Editing a minibinder against a Steinernema dynein light chain

The target was dynein light chain from Steinernema, with this sequence: MADAHMSIVKSTLTPTQKSFAIQCASESLEMYANNKSQLYKRIAREFNDKFGSGWQCCSDSDVECDEAICLKMDSTNIVIFKRKK

The starting minibinder had this sequence: DKIRRIISTLLALFEIIEEMLEEMEEDAKKKKDKKQSSELESMRSKFLEMKKEFDEAEKNGDFDEETIRQYRKKFREIIDALEKFMQ

The two are predicted to dock like this:
Amino acid sequence: MADAHMSIVKSTLTPTQKSFAIQCASESLEMYANNKSQLYKRIAREFNDKFGSGWQCCSDSDVECDEAICLKMDSTNIVIFKRKK
Amino acid sequence: DKIRRIISTLLALFEIIEEMLEEMEEDAKKKKDKKQSSELESMRSKFLEMKKEFDEAEKNGDFDEETIRQYRKKFREIIDALEKFMQ
Repeated sequence: MADAHMSIVKSTLTPTQKSFAIQCASESLEMYANNKSQLYKRIAREFNDKFGSGWQCCSDSDVECDEAICLKMDSTNIVIFKRKK
Repeated sequence: DKIRRIISTLLALFEIIEEMLEEMEEDAKKKKDKKQSSELESMRSKFLEMKKEFDEAEKNGDFDEETIRQYRKKFREIIDALEKFMQ
């Protein structure tokens, strides 16, 4: 549906991390709907604050295989992932 | 529009909380931990009551920013409680 407001496209994260990702992404989109650079920066900052360093956020939906979640909120792709060592 | 998106995120959180409850209930059964099983049963009852209230509010169109804020708080409380059991 073109009006699917939110979906989890792919995830290898724990339920705790998934729930936080959804809440954080939704709140950040409320703040930065028209500023995707700040949107991704806030999400990454919140994830690092909650779960430790190494988390990044971007729009690239092809990031899979490791610790990642791919969300689609409205028309915005939000990928939260942690780099391997 | 904002309210609509937030409702969608809350619906997804219902599914995740159900997932967490199922995993923890199965684990408690394997360990034969009657205390944890009883606590999880109580949490599932609270979760189901909240879902009924949410569904009724959605059906009646009773969502405004304060109502949504209350549900976000309730969801966070349930998730925080479940996280303590998952440590």

Every structure and binding outcome here was predicted by computation, and none was measured.

1. The first design carried L13V/E19W, and its predicted affinity was far lower than that of the template, the best design so far. In the starting binder's first helix, Leu13 lay against the target's Ser19, Ile22 and Gln23, while Glu19 formed a salt bridge with the target's Lys18. The swaps shortened a hydrophobic side chain and removed a negative charge. The model could not place the new binder reliably, so neither swap could be singled out, and the template stayed.

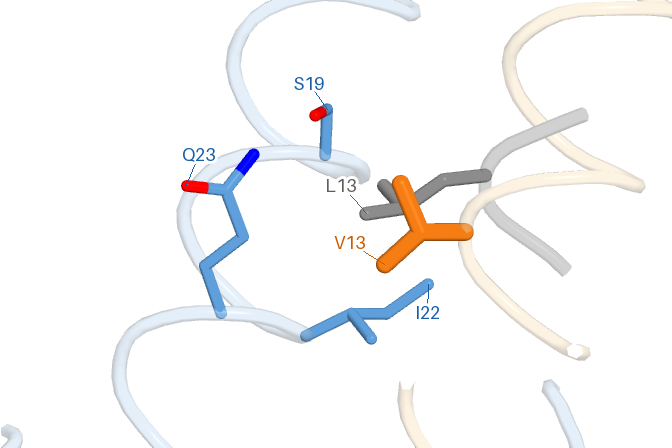
L13V beside the target's Ser19, Ile22 and Gln23, with the old side chain in gray, the new one in orange and target residues in blue. The close-ups each come from a single predicted structure, whose polar contacts are dashed; the discussion ignores those that don't recur across predictions.

2. With L13A/I16K, the binder was much less likely to bind, by the model. Binder Ile16 sat one helical turn from Leu13, resting on the target's Pro15, Lys18 and Ser19. Again no trustworthy pose emerged. Alanine would leave space where leucine had been, and lysine would bring a positive charge near the target's Lys18, but these were only plausible causes. Both swaps were dropped.

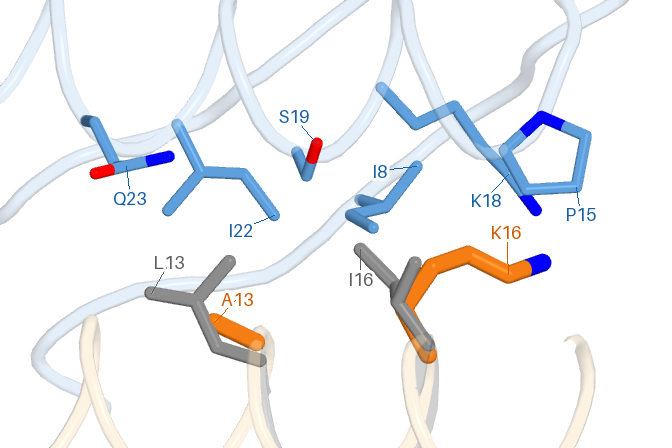
L13A/I16K laid onto the earlier design's pose, with the target's Ile8, Pro15, Lys18, Ser19, Ile22 and Gln23.

3. The I16V/I79T design was superior by the score and became the template. Binder Val16 still met the target's Pro15, Lys18 and Ser19, and Thr79, in the third helix, only grazed the target's Ser19 and Gln23, as isoleucine had. The differences lay elsewhere: binder Glu23 reached the target's Pro15, binder Arg76 gained a hydrogen bond to the target's Gln23, and binder Thr9 left the target's Ile22. Smaller side chains may have let the helices settle differently, though the credit could not be divided between the swaps.

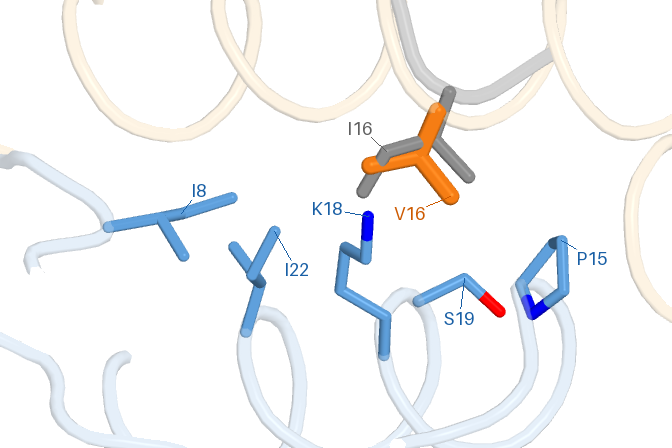
I16V with the target's Ile8, Pro15, Lys18, Ser19 and Ile22.

4. R5K left the predicted affinity about where it was. Arg5, in the binder's first helix, had touched the target's Leu29 and made a salt bridge with Asp74, whereas lysine lay against the target's Met73. Meanwhile binder Ile6 and Arg69 picked up the target's Glu30, and Thr9 hydrogen-bonded to the target's Ser26, although binder Glu23 lost the target's Pro15. Gains and losses seemed to cancel, and the template kept arginine.

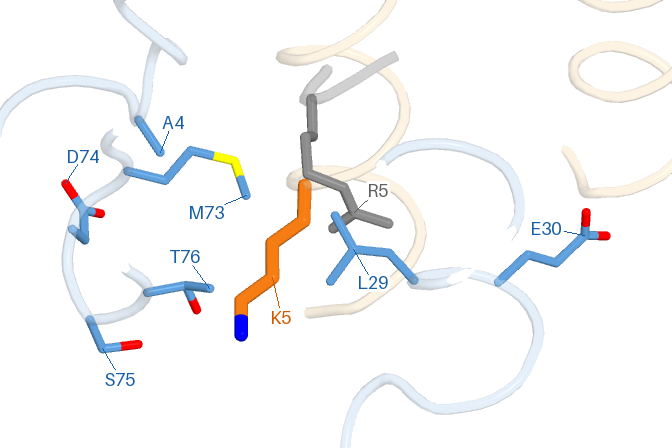
R5K among target residues including Leu29, Glu30, Met73 and Asp74.

5. E19L made a design that was inferior by the score. Binder Glu19 had rested on the target's Pro15 and paired with Lys18, but leucine found no lasting partner. Farther away, binder Arg5 and Arg72 lost contacts with the target's Asp74 and Ser26, respectively. The likely lesson was that a hydrophobic side chain could not replace an acid facing a lysine. Glu19 stayed.

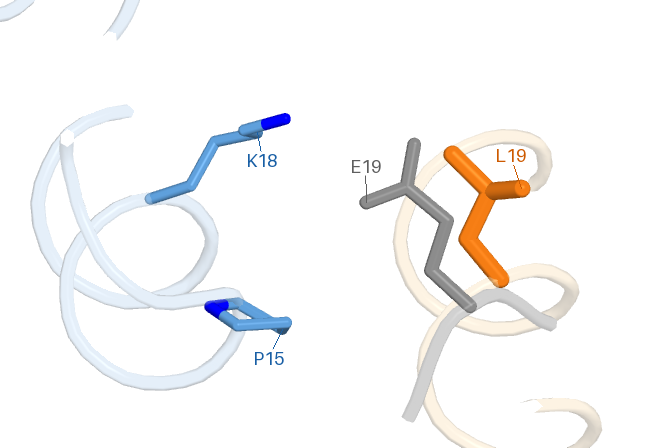
E19L near the target's Pro15 and Lys18.

6. After E23G, the binder was about as likely to bind, by the model. Glu23, farther along the binder's first helix, had leaned on the target's Pro15, and glycine gave up that contact. It evidently contributed little, and the template was unchanged.

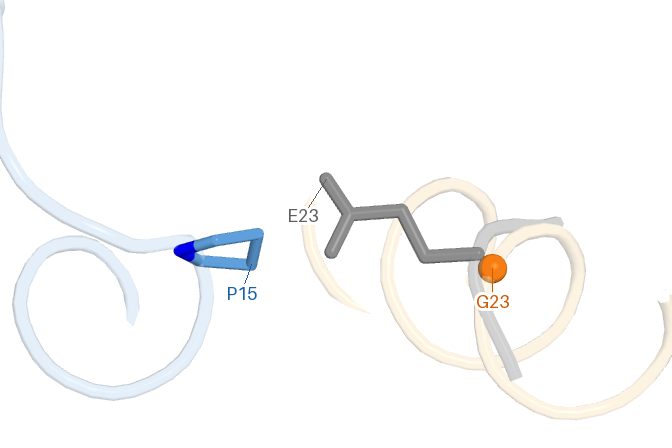
E23G next to the target's Pro15.

7. Predicted affinity fell with R76D. From the binder's third helix, Arg76 had offered a hydrogen bond to the target's Gln23 and a salt bridge to Glu27. Aspartate merely brushed Gln23. Short, negative and unable to donate a hydrogen bond from its side chain, it was probably a poor match for these partners, and it was not kept.

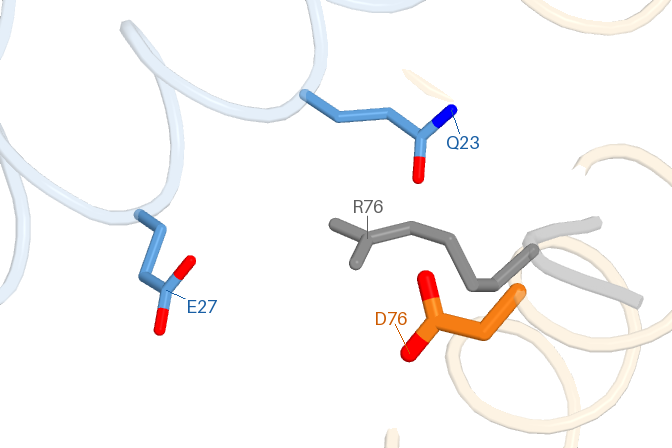
R76D with the target's Gln23 and Glu27.

8. K2E was neither superior nor inferior by the score. Lys2, at the start of the binder's first helix, had lain against the target's Glu30, and glutamate did the same despite bringing like charges together. Binder Arg5 also lost the target's Asp74, and Arg72 its hydrogen bond to the target's Ser26. The contacts did not explain why this cost so little. The template retained lysine.

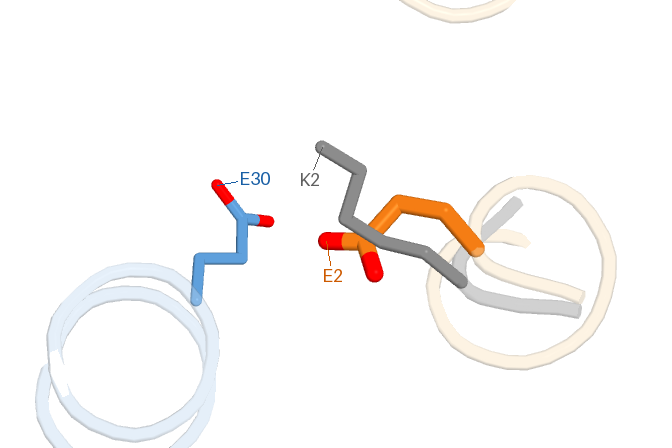
K2E beside the target's Glu30.

9. The E19K/R72E design was less likely to bind, by the model. Binder Lys19 lost glutamate's hold on the target's Pro15 and Lys18. In the third helix, Arg72 had made a hydrogen bond to the target's Ser26 and a salt bridge with Glu30, while Glu72 only skimmed Ser26. Binder Arg69 took over the bridge, but Arg5 and Glu23 lost contacts. Each swap reversed a complementary charge, so either could have contributed, and neither was carried forward.

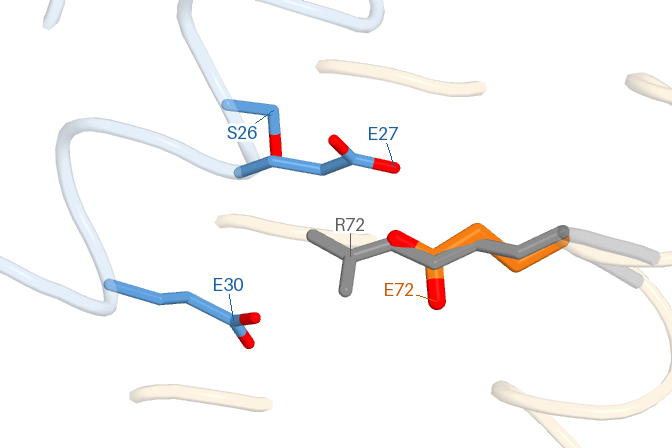
R72E with the target's Ser26, Glu27 and Glu30.

10. L11K raised the predicted affinity, and this design became the template. Position 11 lay in the binder's first helix, and neither leucine nor lysine made persistent contact with the target there. The contacts offered no explanation. An effect on the binder's own fold or overall charge was possible, but remained a guess.

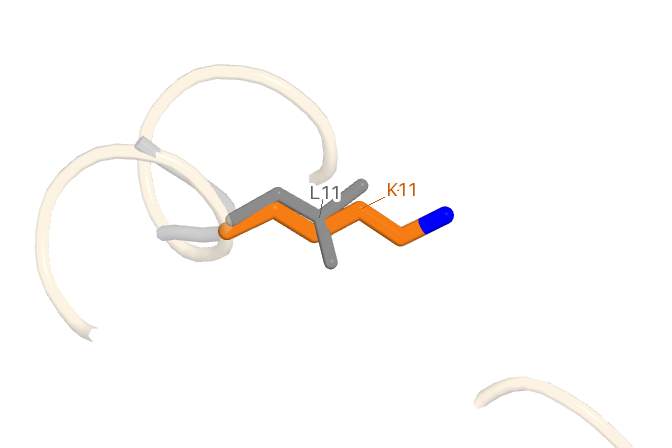
L11K, with no target residue close enough to be drawn.

11. With R76H, the design was about level with the template by the score. Binder His76 gave up arginine's salt bridge but hydrogen-bonded to both Gln23 and Glu27 of the target, and lay against Gln23. Binder Lys2 slipped off the target's Glu30. Set beside the aspartate result, this suggested that position 76 needed to reach these partners with hydrogen bonds more than it needed a full positive charge. Arg76 remained.

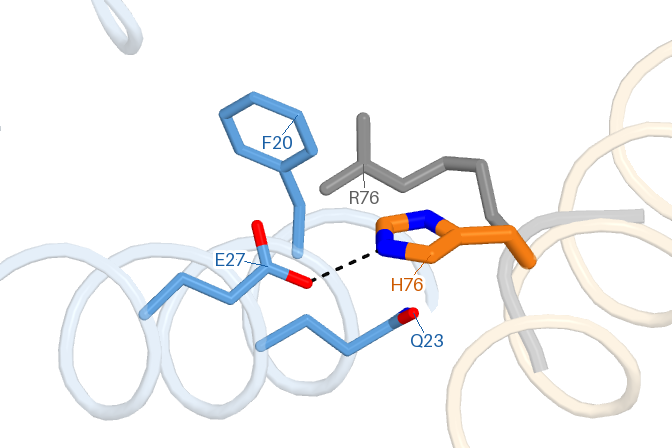
R76H with the target's Phe20, Gln23 and Glu27.

12. M20F lowered the predicted affinity. In the binder's first helix, phenylalanine covered the target's Pro15 and Thr16 just as methionine had. However, binder Val16 lost the target's Pro15, and Arg4 and Arg5 lost the target's His5 and Met73, respectively. A rigid ring may have displaced the helix where flexible methionine could adapt. The swap was set aside.

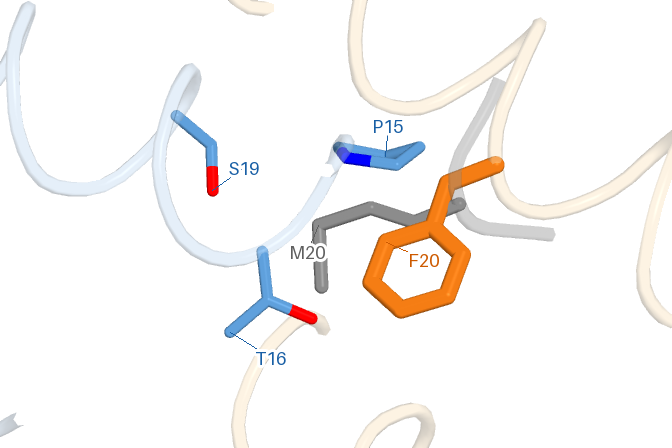
M20F with the target's Pro15, Thr16 and Ser19.

13. L13V, now on its own, was inferior by the score. Binder Val13 kept the target's Ile22 and Gln23 but no longer reached Ser19. Binder Thr9 gained the target's Ile22 and Ser26, while Glu19 and Glu23 came away from the target's Pro15, and Arg76 lost its hydrogen bond to the target's Gln23. Leucine's length apparently helped seat the helix, which also fitted the earlier designs that shortened it. Leu13 stayed.

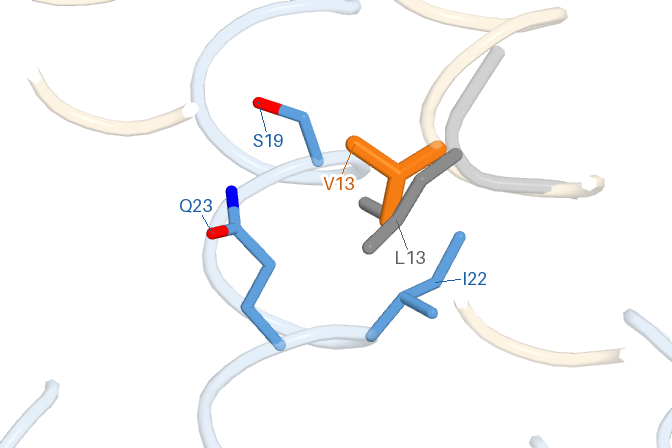
L13V with the target's Ser19, Ile22 and Gln23.

14. K2R made the binder more likely to bind, by the model, and gave a new template. Lysine had simply touched the target's Glu30, whereas arginine also formed a salt bridge with it. Binder Arg5 bridged to Glu30 as well, Arg72 let go of it, and Thr79 gained a hydrogen bond to the target's Gln23. Since glutamate at position 2 had cost little, the benefit probably came from arginine's reach and these rearrangements more than from charge alone.

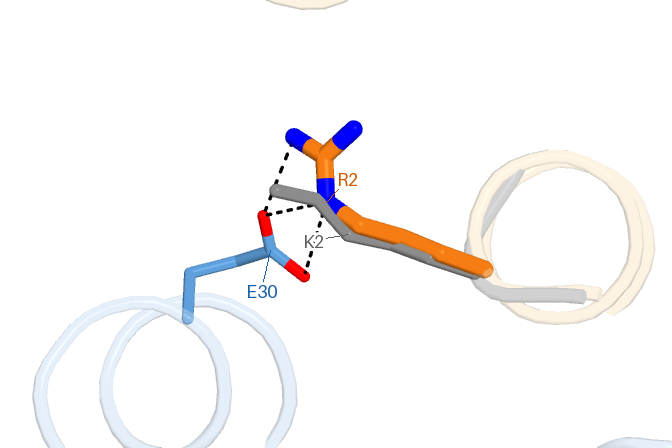
K2R beside the target's Glu30.

15. For I68V/E77T, the predicted affinity was lower. Both positions were in the binder's third helix, without regular target contact before or after. Yet binder Arg5 lost its salt bridge with the target's Glu30, which Arg72 regained, along with its packing against the target's Met73 and Asp74. Valine and threonine both form helices less readily than the residues they replaced, so an indirect effect was conceivable. Neither swap was retained.

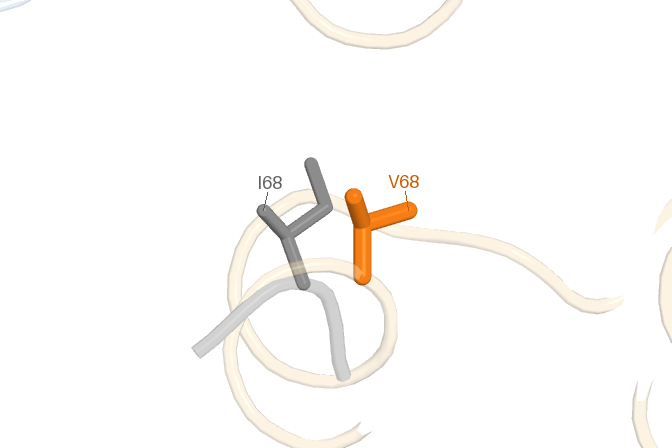
I68V, with no target residue near enough to be shown.

16. I6L brought no real change in how likely the design was to bind, by the model. In the binder's first helix, Ile6 had only just reached the target's Glu30, and leucine lay more fully against it. Extra hydrophobic contact with a charged residue seemed to offer little, and the template kept isoleucine.

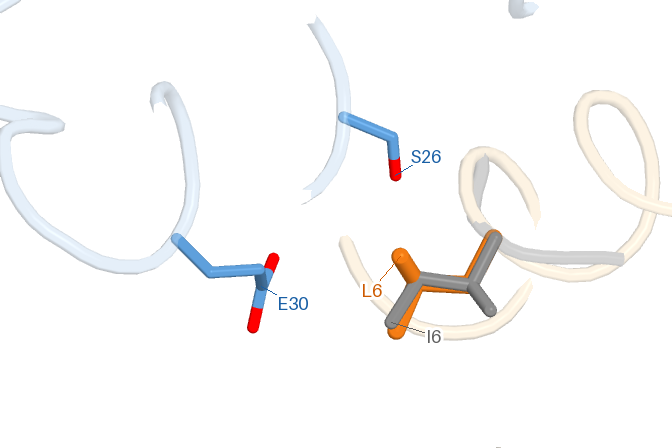
I6L with the target's Ser26 and Glu30.

17. The A12L design was inferior by the score. Ala12, in the binder's first helix, had touched the target's Met6, and leucine extended this to Ser7, Ile8 and Ile22. Nearby, binder Arg4 traded the target's His5 for a salt bridge with Asp3, Arg5 traded packing on the target's Leu29 and Asp74 for Ala4, and Thr9 gained the target's Ser26. The added bulk may have pushed the helix out of its preferred position, so a broader contact was no advantage. Alanine stayed.

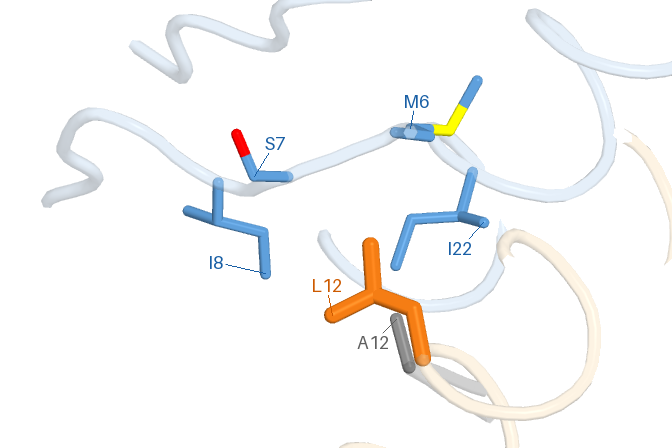
A12L with the target's Met6, Ser7, Ile8 and Ile22.

18. R5K/R72K left the binder far less likely to bind, by the model. By now binder Arg5 spanned the target's His5, Leu29, Met73 and Asp74, with salt bridges to Glu30 and Asp74. Lysine kept only Met73 and the Asp74 bridge. Binder Lys72 exchanged arginine's hydrogen bond to the target's Ser26 for a salt bridge with Glu30, while binder Arg2, Arg4 and Ala12 all lost packing contacts. R5K alone had been tolerated on an earlier template, so the drop could have reflected R72K, the combination, or the wider role Arg5 had acquired. Both arginines were kept.

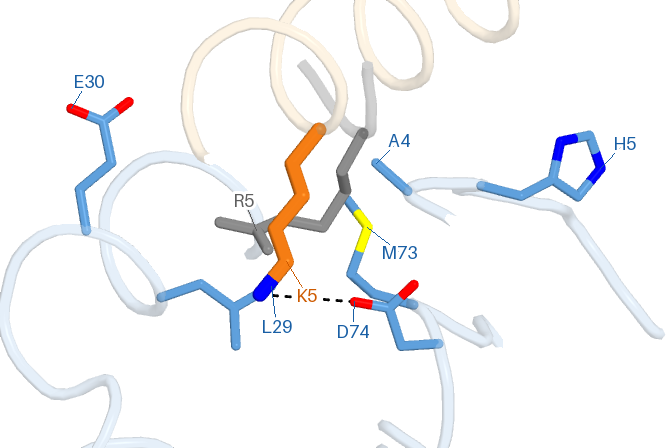
R5K among the target's Ala4, His5, Leu29, Glu30, Met73 and Asp74.

19. T9V/A12L gave a lower predicted affinity. Thr9, in the binder's first helix, had only lightly met the target's Met6, Ile22, Ser26 and Met73, while valine settled against Met6 and Ser26. Binder Leu12 again spread across the target's Met6, Ser7, Ile8 and Ile22, and binder Arg2, Arg4 and Arg5 lost packing with the target's Glu30, His5 and Leu29, respectively. A12L had already been unfavorable alone, and valine did not rescue it. The template stood.

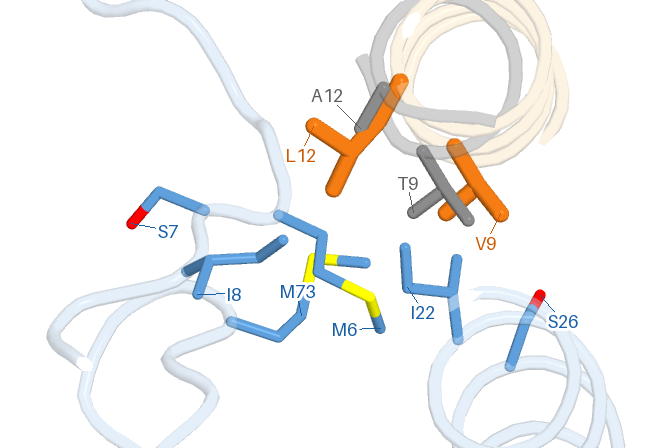
T9V/A12L with the target's Met6, Ser7, Ile8, Ile22, Ser26 and Met73.

The best design overall was the template from design 14, carrying K2R/L11K/I16V/I79T. Its predicted affinity was far higher than that of the starting binder, and its interface was modelled with confidence.

Its sequence was: DRIRRIISTLKALFEVIEEMLEEMEEDAKKKKDKKQSSELESMRSKFLEMKKEFDEAEKNGDFDEETIRQYRKKFREITDALEKFMQ

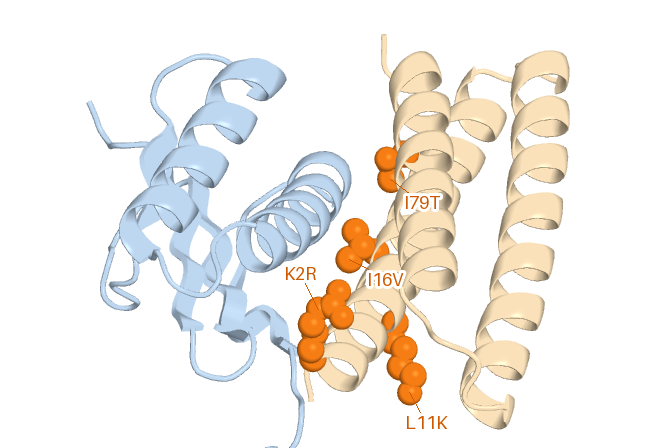
The whole final complex, with the target in pale blue, the binder in pale orange and side chains that differ from the start as orange spheres.

For this target, the predictions favored a first helix with closely fitted hydrophobic side chains in its middle. Binder Leu13 lay over the target's Ser19, Ile22 and Gln23, with a compact Val16 against Pro15, Lys18 and Ser19, a flexible Met20 over Pro15 and Thr16, and a small Ala12 beside Met6. Binder Ser8 hydrogen-bonded to the backbone of that Met6, though it was never varied.

Around this center, the predictions favored complementary polar groups: binder Arg2 and Arg5 toward the target's Glu30, with Arg5 also reaching Asp74, and an acid at position 19 facing the target's Lys18. From the third helix, Arg72 met the target's Ser26, and position 76 suited a hydrogen-bond donor, arginine or histidine, for the target's Gln23 and Glu27. Binder Thr79 also bonded to Gln23, and the untested Glu83 paired with the target's Lys50. Lysine was preferred to leucine at position 11, for reasons the contacts did not reveal.

The predictions disfavored shortening Leu13, adding bulk at positions 12 or 20, removing the acid at 19, placing aspartate at 76, and replacing both Arg5 and Arg72 with lysine.